Nanobody variants against a bacterial PD(D/E)XK endonuclease domain

The target was a bacterial protein containing a PD(D/E)XK endonuclease domain, and the sequence used may be just one domain of it: MIERANAFNTGIASEYLVLHKLYRLGLEAHLSQGNKKSIDIRVVLNDQKTLSIDVKSVRGYSSLIVNNVIARDNHFIVFVVYNNKFDEVGVIPEIFIVPSQDVVTLLTDFSGQKRIMKGKILDYKDKWEILRG

The site combined helix, strand and loop surfaces, with nonpolar side chains lying among charged ones, and extended to the target's C-terminus. The binder was a nanobody (VHH), whose three recognition loops are called CDR1, CDR2 and CDR3. It started from this sequence: EVQLVESGGGLVQPGGSLRLSCAASGFDFIHYSMSWVRQAPGKGLEWVATISFLGILKDYVDSVKGRFTISRDNAKKSLYLQMNSLRAEDTAVYYCAKVSWAGDIAWFDYRGQGTLVTVSS

Folding the sequences together gives this model.
Amino acid sequence: MIERANAFNTGIASEYLVLHKLYRLGLEAHLSQGNKKSIDIRVVLNDQKTLSIDVKSVRGYSSLIVNNVIARDNHFIVFVVYNNKFDEVGVIPEIFIVPSQDVVTLLTDFSGQKRIMKGKILDYKDKWEILRG
Amino acid sequence: EVQLVESGGGLVQPGGSLRLSCAASGFDFIHYSMSWVRQAPGKGLEWVATISFLGILKDYVDSVKGRFTISRDNAKKSLYLQMNSLRAEDTAVYYCAKVSWAGDIAWFDYRGQGTLVTVSS
């Protein structure tokens, strides 16, 4: 497990977990393929409205890098936090659903690296209802 | 089309209270931050307060902090402003606004008639 490309595996696992949750909630959603726009998942609400999701994940506890997040309508950042338990496959990570507009308000700039602290997003935990129209 | 209908204004003495309401329709209310903006006679628009999608984040102009409370009810598609300890300088037409974003640029979309608040001795 330690020998794996940890960032890549965490990202893939987190995207599929979010997609899994969306389908369990009855939402039509699709992974984006080969896209450089930092959009991992699209949620189709109806034939006129699609939401976009960027999934950000960390194996640890405290903060996630949010460089290149741009605030825009119908765009959300979903944070997946494993609390150092990524390798425990029976443990469910914490998931936070945050509008991109709120992310840009809540971030902290550490010498040009923009991060969001888990303590700033605690009230967004499991707020899946925001992804319904 | 976006519709925003403000109500609850009136004449009140200094130190009094009013509660403003805004009924929203024609857009997915839960997907937008909402604001109150106001316009005093002969002046430009002033931002008063903003509330995020689920009511998690609230922010106010300094002159109303501690006196005004913004809230929303997403099931009723309604925005509220509780105004306490009113002062003469709060006299204005109050507008409900949908906050829109593109590329980190935000603007207020206000379309209602507004509701007049007059604070006078």
């Amino acid at each position: 497990m330690i020998e794996r490309a940890n960032a890549f595996n965490t990202g893939i696992a987190s995207e599929y977990l979010v997609l899994h949750k969306l389908y369990r909630l009855g939402l039509e959603a699709h992974l984006s393929q080969g896209n450089k726009k930092s959009i991992d998942i699209r949620v189709v609400l109806n034939d006129q409205k699609t939401l976009s999701i960027d999934v950000k994940s960390v194996r640890g506890y405290s903060s996630l890098i949010v460089n290149n997040v741009i605030a825009r309508d119908n765009h959300f950042i979903v944070f997946v936090v494993y609390n150092n338990k990524f390798d425990e496959v029976g443990v469910i990570p914490e998931i936070f659903i945050v509008p991109s507009q709120d992310v840009v308000t809540l971030l902290t700039d550490f010498s040009g690296q923009k991060r969001i602290m888990k303590g700033k997003i605690l009230d967004y935990k499991d707020k899946w209802e925001i992804l319904r129209g | 089309e976006v519709q925003l209908v403000e109500s609850g204004g009136g004449l009140v003495q200094p130190g009094g209270s009013l509660r403003l309401s805004c009924a929203a329709s024609g857009f997915d209310f839960i997907h937008y931050s909402m604001s109150w903006v106001r316009q005093a006679p002969g002046k430009g628009l002033e931002w008063v307060a903003t509330i995020s999608f689920l009511g998690i984040l609230k922010d106010y102009v300094d002159s109303v902090k501690g006196r005004f409370t913004i809230s929303r009810d997403n099931a009723k598609k309604s925005l509220y402003l509780q105004m306490n300890s009113l002062r003469a300088e709060d006299t204005a037409v109050y507008y409900c606004a949908k906050v829109s974003w593109a590329g980190d640029i935000a603007w207020f979309d206000y379309r209602g008639q507004g509701t007049l608040v007059t604070v006078s001795s």

Nothing was measured in the lab, so all structures and effects on binding are computed predictions. Residues are numbered sequentially along each chain, without an antibody numbering scheme.

In the starting model, CDR1 lay against target K49, L51 and the C-terminal residues. CDR2 covered target F76, P99 and neighbouring helices, while CDR3 ran along the target loop from A71 to D73. Each candidate was made from the running best and compared with it.

The first candidate carried G103E in CDR3, and the modelled interaction got stronger. Glycine and glutamate both made a backbone-to-backbone hydrogen bond with target A71. The new side chain added no contact, and binder I30 lost touch with target I130, so the contacts did not explain the gain. G103E was carried forward.

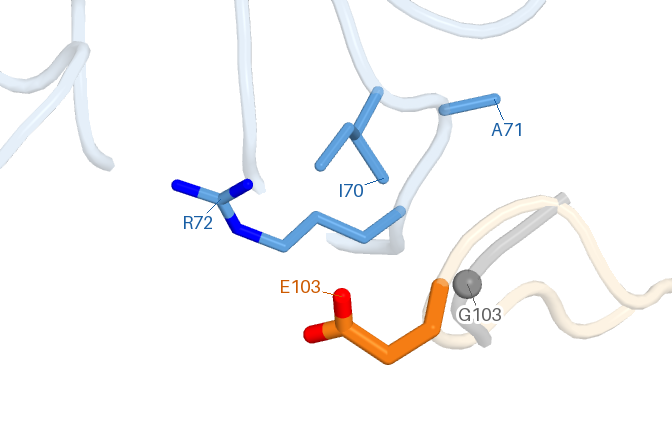
G103E is shown with the old residue in gray, the new one in orange, and target I70, A71 and R72 in blue. Here and below, any dashes link polar atoms that lie close in one sampled model; the text counts only contacts that most of the models share.

Pairing H31S in CDR1 with I56W in CDR2 made predicted binding far weaker. Binder H31 had hydrogen-bonded to target K49 and the backbone of I130 while resting against L51, and binder I56 had lain against target D123 and Y124. The candidate could not be placed reliably on the target. Serine may have been too short to bridge the histidine's partners, or tryptophan too bulky for its spot.

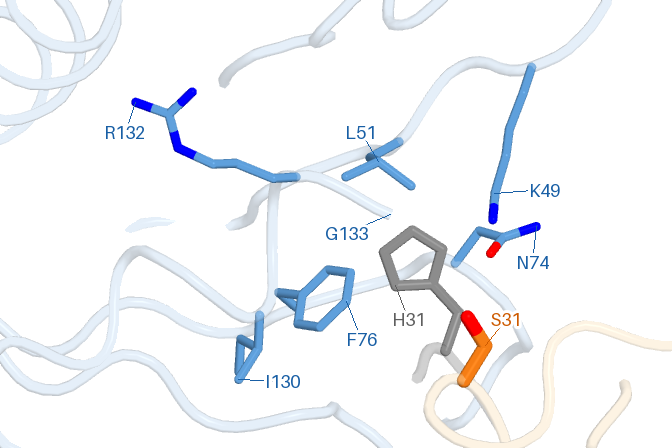
H31S is shown among target K49, L51 and I130.

H31E, together with L57I in CDR2, came out far behind in the prediction, with no dependable binding geometry. Glutamate could in principle pair with target K49, but it lacks histidine's ring and normally cannot donate a hydrogen bond to a backbone carbonyl. The altered branching at binder position 57 could also have contributed.

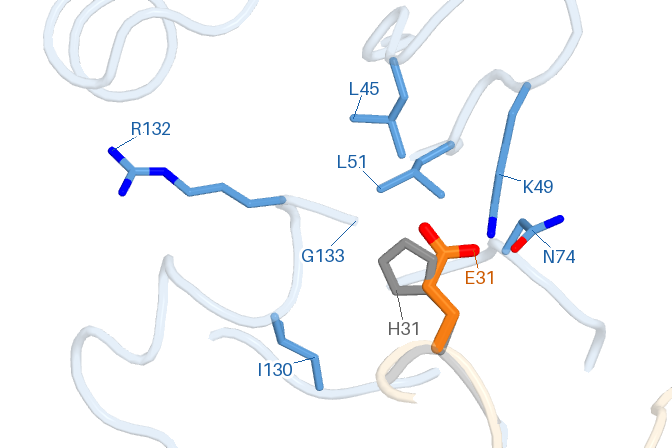
H31E is laid onto the earlier design's pose, near target K49, L51 and I130.

The CDR1 swap I30W was predicted to be tolerated, without a clear gain. Isoleucine had touched target G133, and tryptophan kept that contact while adding a hydrogen bond to the backbone of target R132. There seemed to be room for a large ring here, but the running best kept I30.

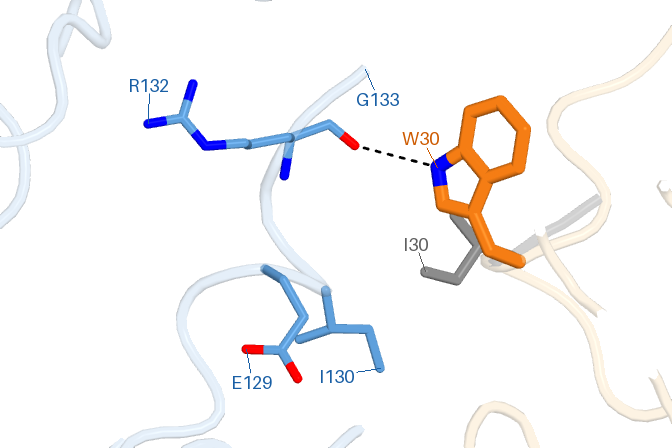
I30W is shown beside target I130, R132 and G133.

Shortening the acidic CDR3 side chain with E103D left predicted binding essentially unchanged. Aspartate made the same main-chain hydrogen bond with target A71, which plausibly explained why side-chain length mattered little. E103 stayed.

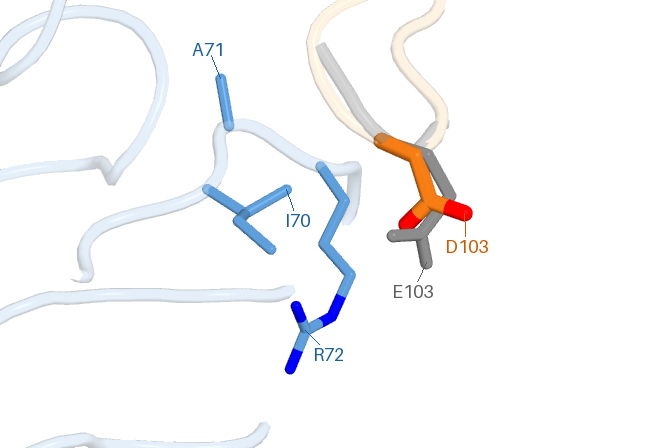
E103D is shown next to target I70, A71 and R72.

L54H in CDR2 was predicted to be severely damaging. Leucine had rested against target K127 and I130, whereas the histidine variant had no trustworthy placement. An isoleucine and the hydrocarbon stem of a lysine offer a greasy surface, which probably suited leucine better than a polar ring.

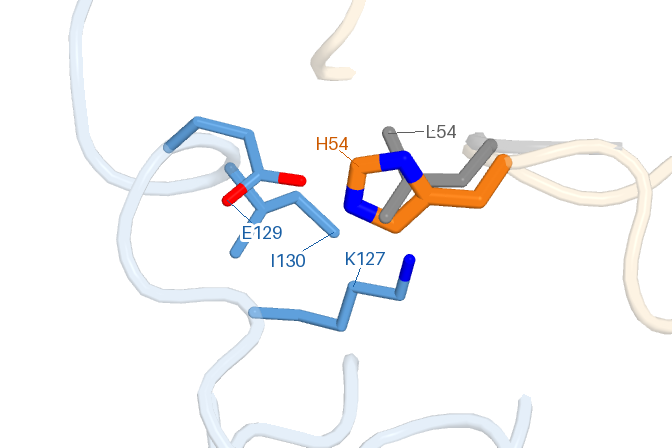
L54H is shown with target K127, E129 and I130.

With S100P in CDR3, the modelled interaction got much weaker. Serine had only grazed target D73, yet with proline the arrangement of the complex became uncertain. Proline restricts the backbone and removes its NH, so it may have distorted the loop that presented binder W101.

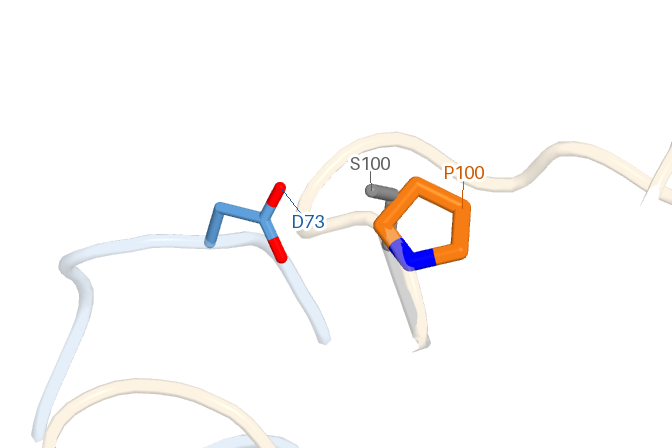
S100P is overlaid on the earlier design's pose, beside target D73.

The CDR2 swap L57D was predicted to diminish binding sharply. In the starting model, leucine had leaned on D102 and L106 of a target helix, while the aspartate variant gave no credible complex. The likely cost was losing a nonpolar contact while bringing a negative charge close to target D102.

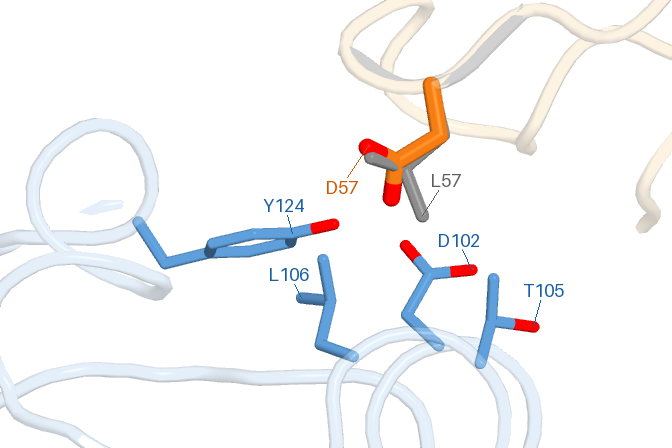
L57D is laid onto the earlier design's pose, with target D102, T105, L106 and Y124.

F53Y, also in CDR2, came out behind the running best in the prediction. Phenylalanine had contacted target F76, P99, Q101 and I130, but tyrosine retained only P99 and I130. Its added hydroxyl may have been hard to accommodate in this largely hydrophobic patch.

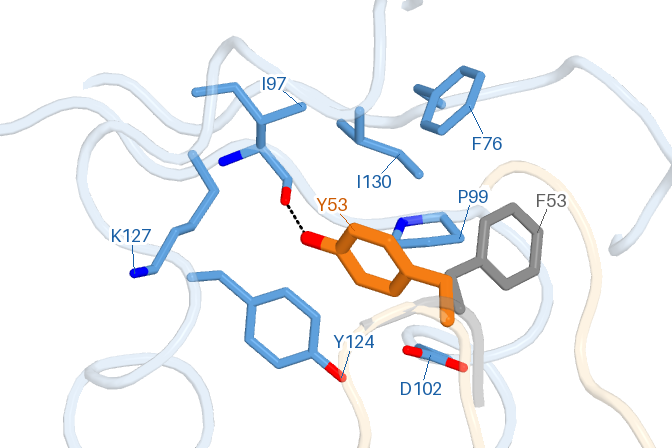
F53Y is shown among target F76, P99 and I130.

A candidate combining H31L in CDR1 with W101L in CDR3 had far weaker predicted binding, and its position on the target was unresolved. Leucine could not supply the side-chain hydrogen bonds of binder H31. Binder W101 had spread over target A71, R72, Q101 and V104 while its backbone bonded to target D73, and leucine offers much less surface. Either swap, or both, could have been responsible.

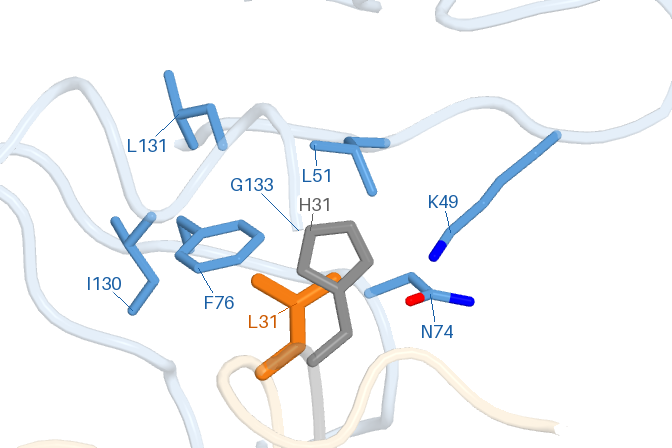
H31L is shown near target K49, L51, F76 and I130.

S100G in CDR3 was predicted to diminish binding. Serine's faint contact with target D73 seemed too minor to explain this, and the glycine variant could not be positioned with confidence. Glycine may have left the loop too flexible to hold its binding shape.

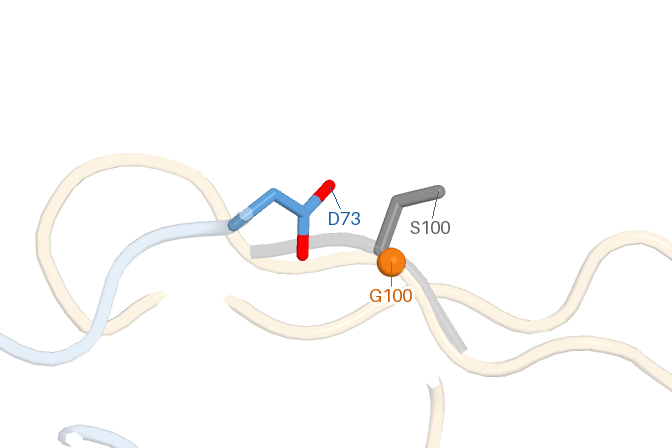
S100G is shown beside target D73.

D28F in CDR1 and D104N in CDR3 were together predicted to boost binding. Binder D28 had formed a salt bridge with target K49. Phenylalanine gave that up but lay against target L45, K49 and G133, and binder I30 regained its contact with target I130. Binder N104, like the aspartate before it, touched target I70 and hydrogen-bonded to the A71 backbone. Broader nonpolar contact at position 28 was a plausible cause, but each swap also removed a negative charge, and neither was tried alone. Both joined G103E in the running best.

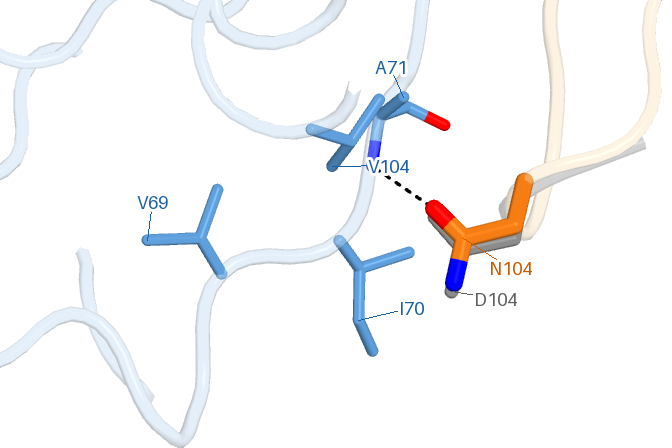
D104N is shown with target V69, I70, A71 and V104.

Placing an aromatic ring in CDR3 with S100Y made the modelled interaction weaker. Tyrosine, like serine, merely brushed target D73, so the contacts offered no explanation. Since proline, glycine and tyrosine had all fallen behind, serine probably served the loop's conformation.

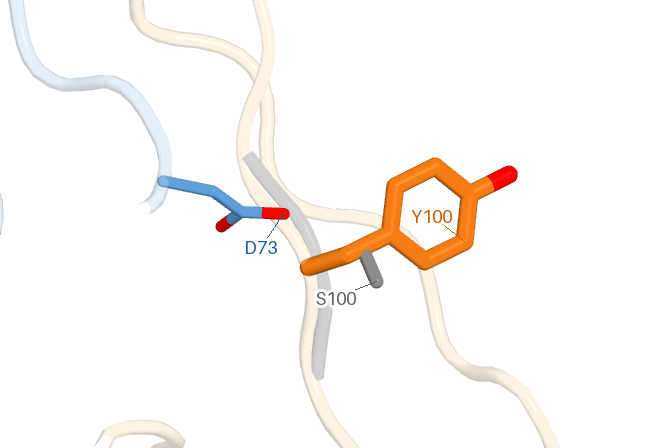
S100Y is shown next to target D73.

F28I in CDR1 was predicted to be damaging. Isoleucine still met target K49 and G133 but no longer reached L45. Nearby, binder I30 lost contact with target G133, and binder H31 stopped resting against target K49. The longer, flat phenylalanine apparently helped seat this stretch of the loop.

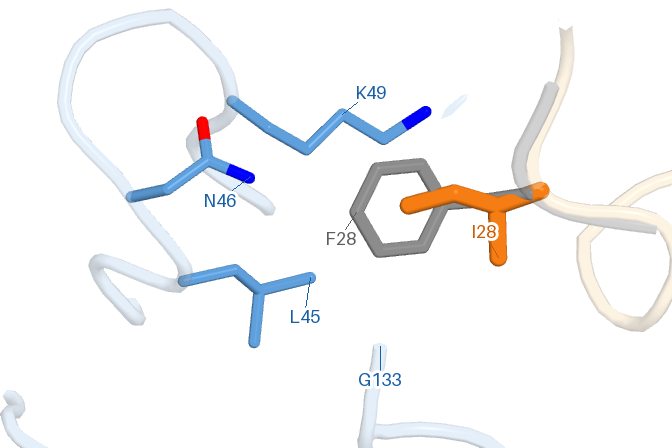
F28I is shown among target L45, N46, K49 and G133.

After the CDR1 swap I30Q, predicted binding was weaker. Isoleucine's close fit against target I130 and G133 gave way to hydrogen bonds with the backbone of target R132 and G133. Binder H31 also gained a bond to the target R132 backbone but lost its packing with K49. Polar groups must shed water to bond with each other, so the new bonds may not have repaid the lost nonpolar contact.

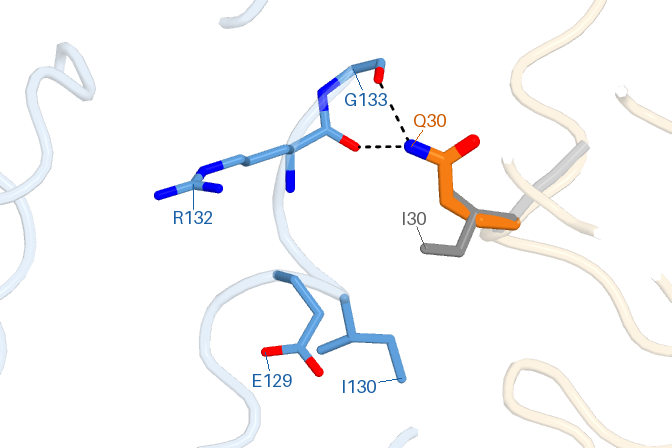
I30Q is shown with target I130, R132 and G133.

F53L in CDR2 came out ahead in the prediction and was carried forward. Leucine kept the contacts with target F76, P99 and I130 and dropped the one with Q101, so no added contact accounted for the gain. Taken with the tyrosine result, this suggested that the patch suited a compact, wholly nonpolar side chain.

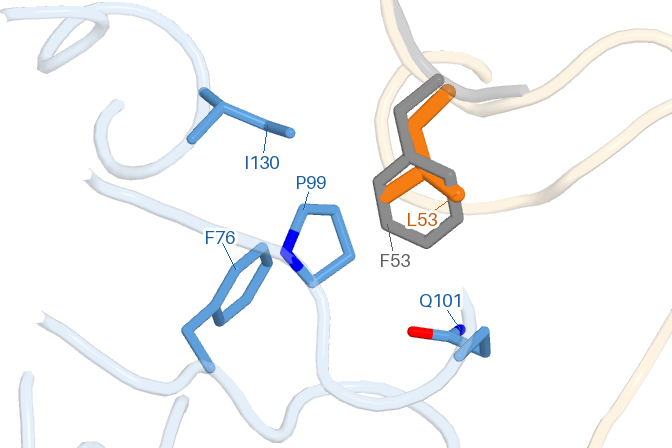
F53L is shown among target F76, P99, Q101 and I130.

When I30T in CDR1 was combined with W101Y in CDR3, the modelled interaction got weaker. Threonine kept target G133 but lost I130. Tyrosine reproduced tryptophan's contacts with target A71, R72 and Q101, along with the backbone hydrogen bonding to D73. Elsewhere, binder H31 gained target G133 and binder L54 gained target Y124, while binder F28 lost target G133 and binder L57 lost target T105. Reduced nonpolar contact at position 30 would fit the glutamine result, though the smaller ring at 101 could have shared the blame.

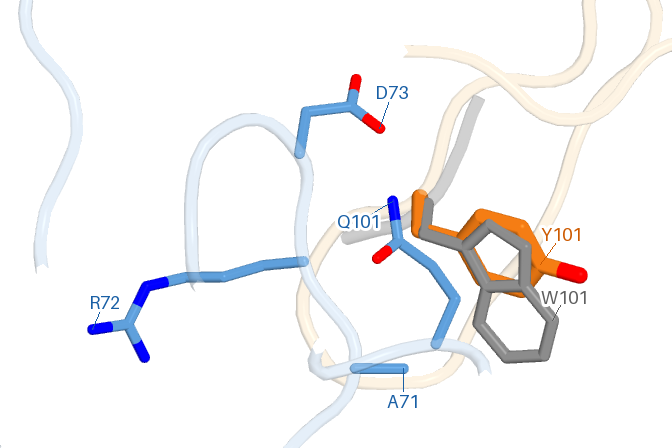
W101Y is shown against target A71, R72, D73 and Q101.

I30L in CDR1 came out about level with the running best in the prediction. Leucine held the contact with target I130 and gave up G133. Another sizeable hydrophobic residue appeared to serve about as well, and I30 was retained.

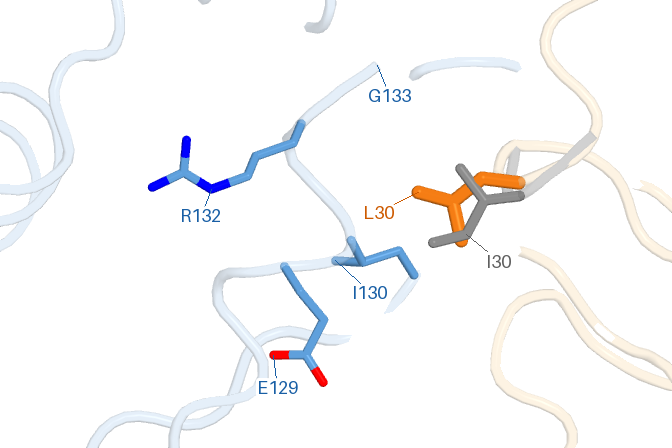
I30L is shown beside target I130, R132 and G133.

The best design overall was the F53L candidate, which differed from the start by D28F, F53L, G103E and D104N. Its predicted binding was far stronger than that of the start, although confidence in the modelled interface was only moderate. Its sequence was: EVQLVESGGGLVQPGGSLRLSCAASGFFFIHYSMSWVRQAPGKGLEWVATISLLGILKDYVDSVKGRFTISRDNAKKSLYLQMNSLRAEDTAVYYCAKVSWAENIAWFDYRGQGTLVTVSS

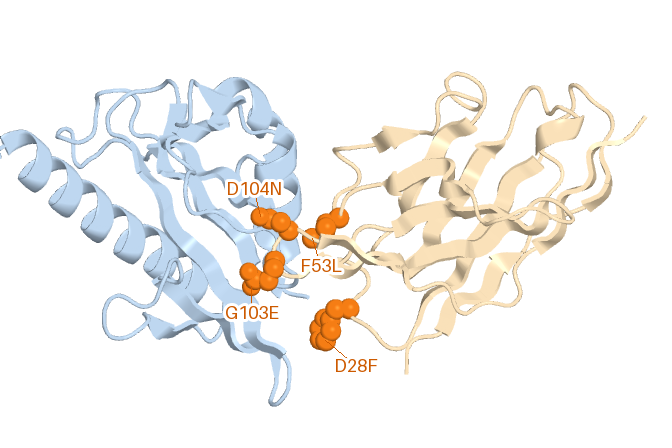
The whole final complex is shown with the target in pale blue, the binder in pale orange, and the side chains that differ from the start as orange spheres.

In CDR1, the predictions favored phenylalanine at 28, against target K49 and G133, and a sizeable hydrophobic residue at 30, near the target's C-terminus. Histidine at 31 linked target K49, L51 and the I130 backbone, and looked worth keeping, though it was only ever replaced alongside another swap. In CDR2, they favored aliphatic side chains: leucine at 53 for target F76, P99 and I130, leucine at 54 for target K127 and I130, and leucine at 57 for the target helix bearing D102 and L106. Isoleucine at 56 covered target D123 and Y124, but its role was never isolated.

In CDR3, the predictions favored serine at 100, glutamate or aspartate at 103, and a backbone able to hydrogen-bond with target A71 and D73. Support for binder W101 and N104 came only from paired swaps. They argued against polar or charged groups at binder positions 53, 54 and 57, against stiffening, loosening or adding bulk at 100, and against trading the nonpolar contact at 30 for extra hydrogen bonds.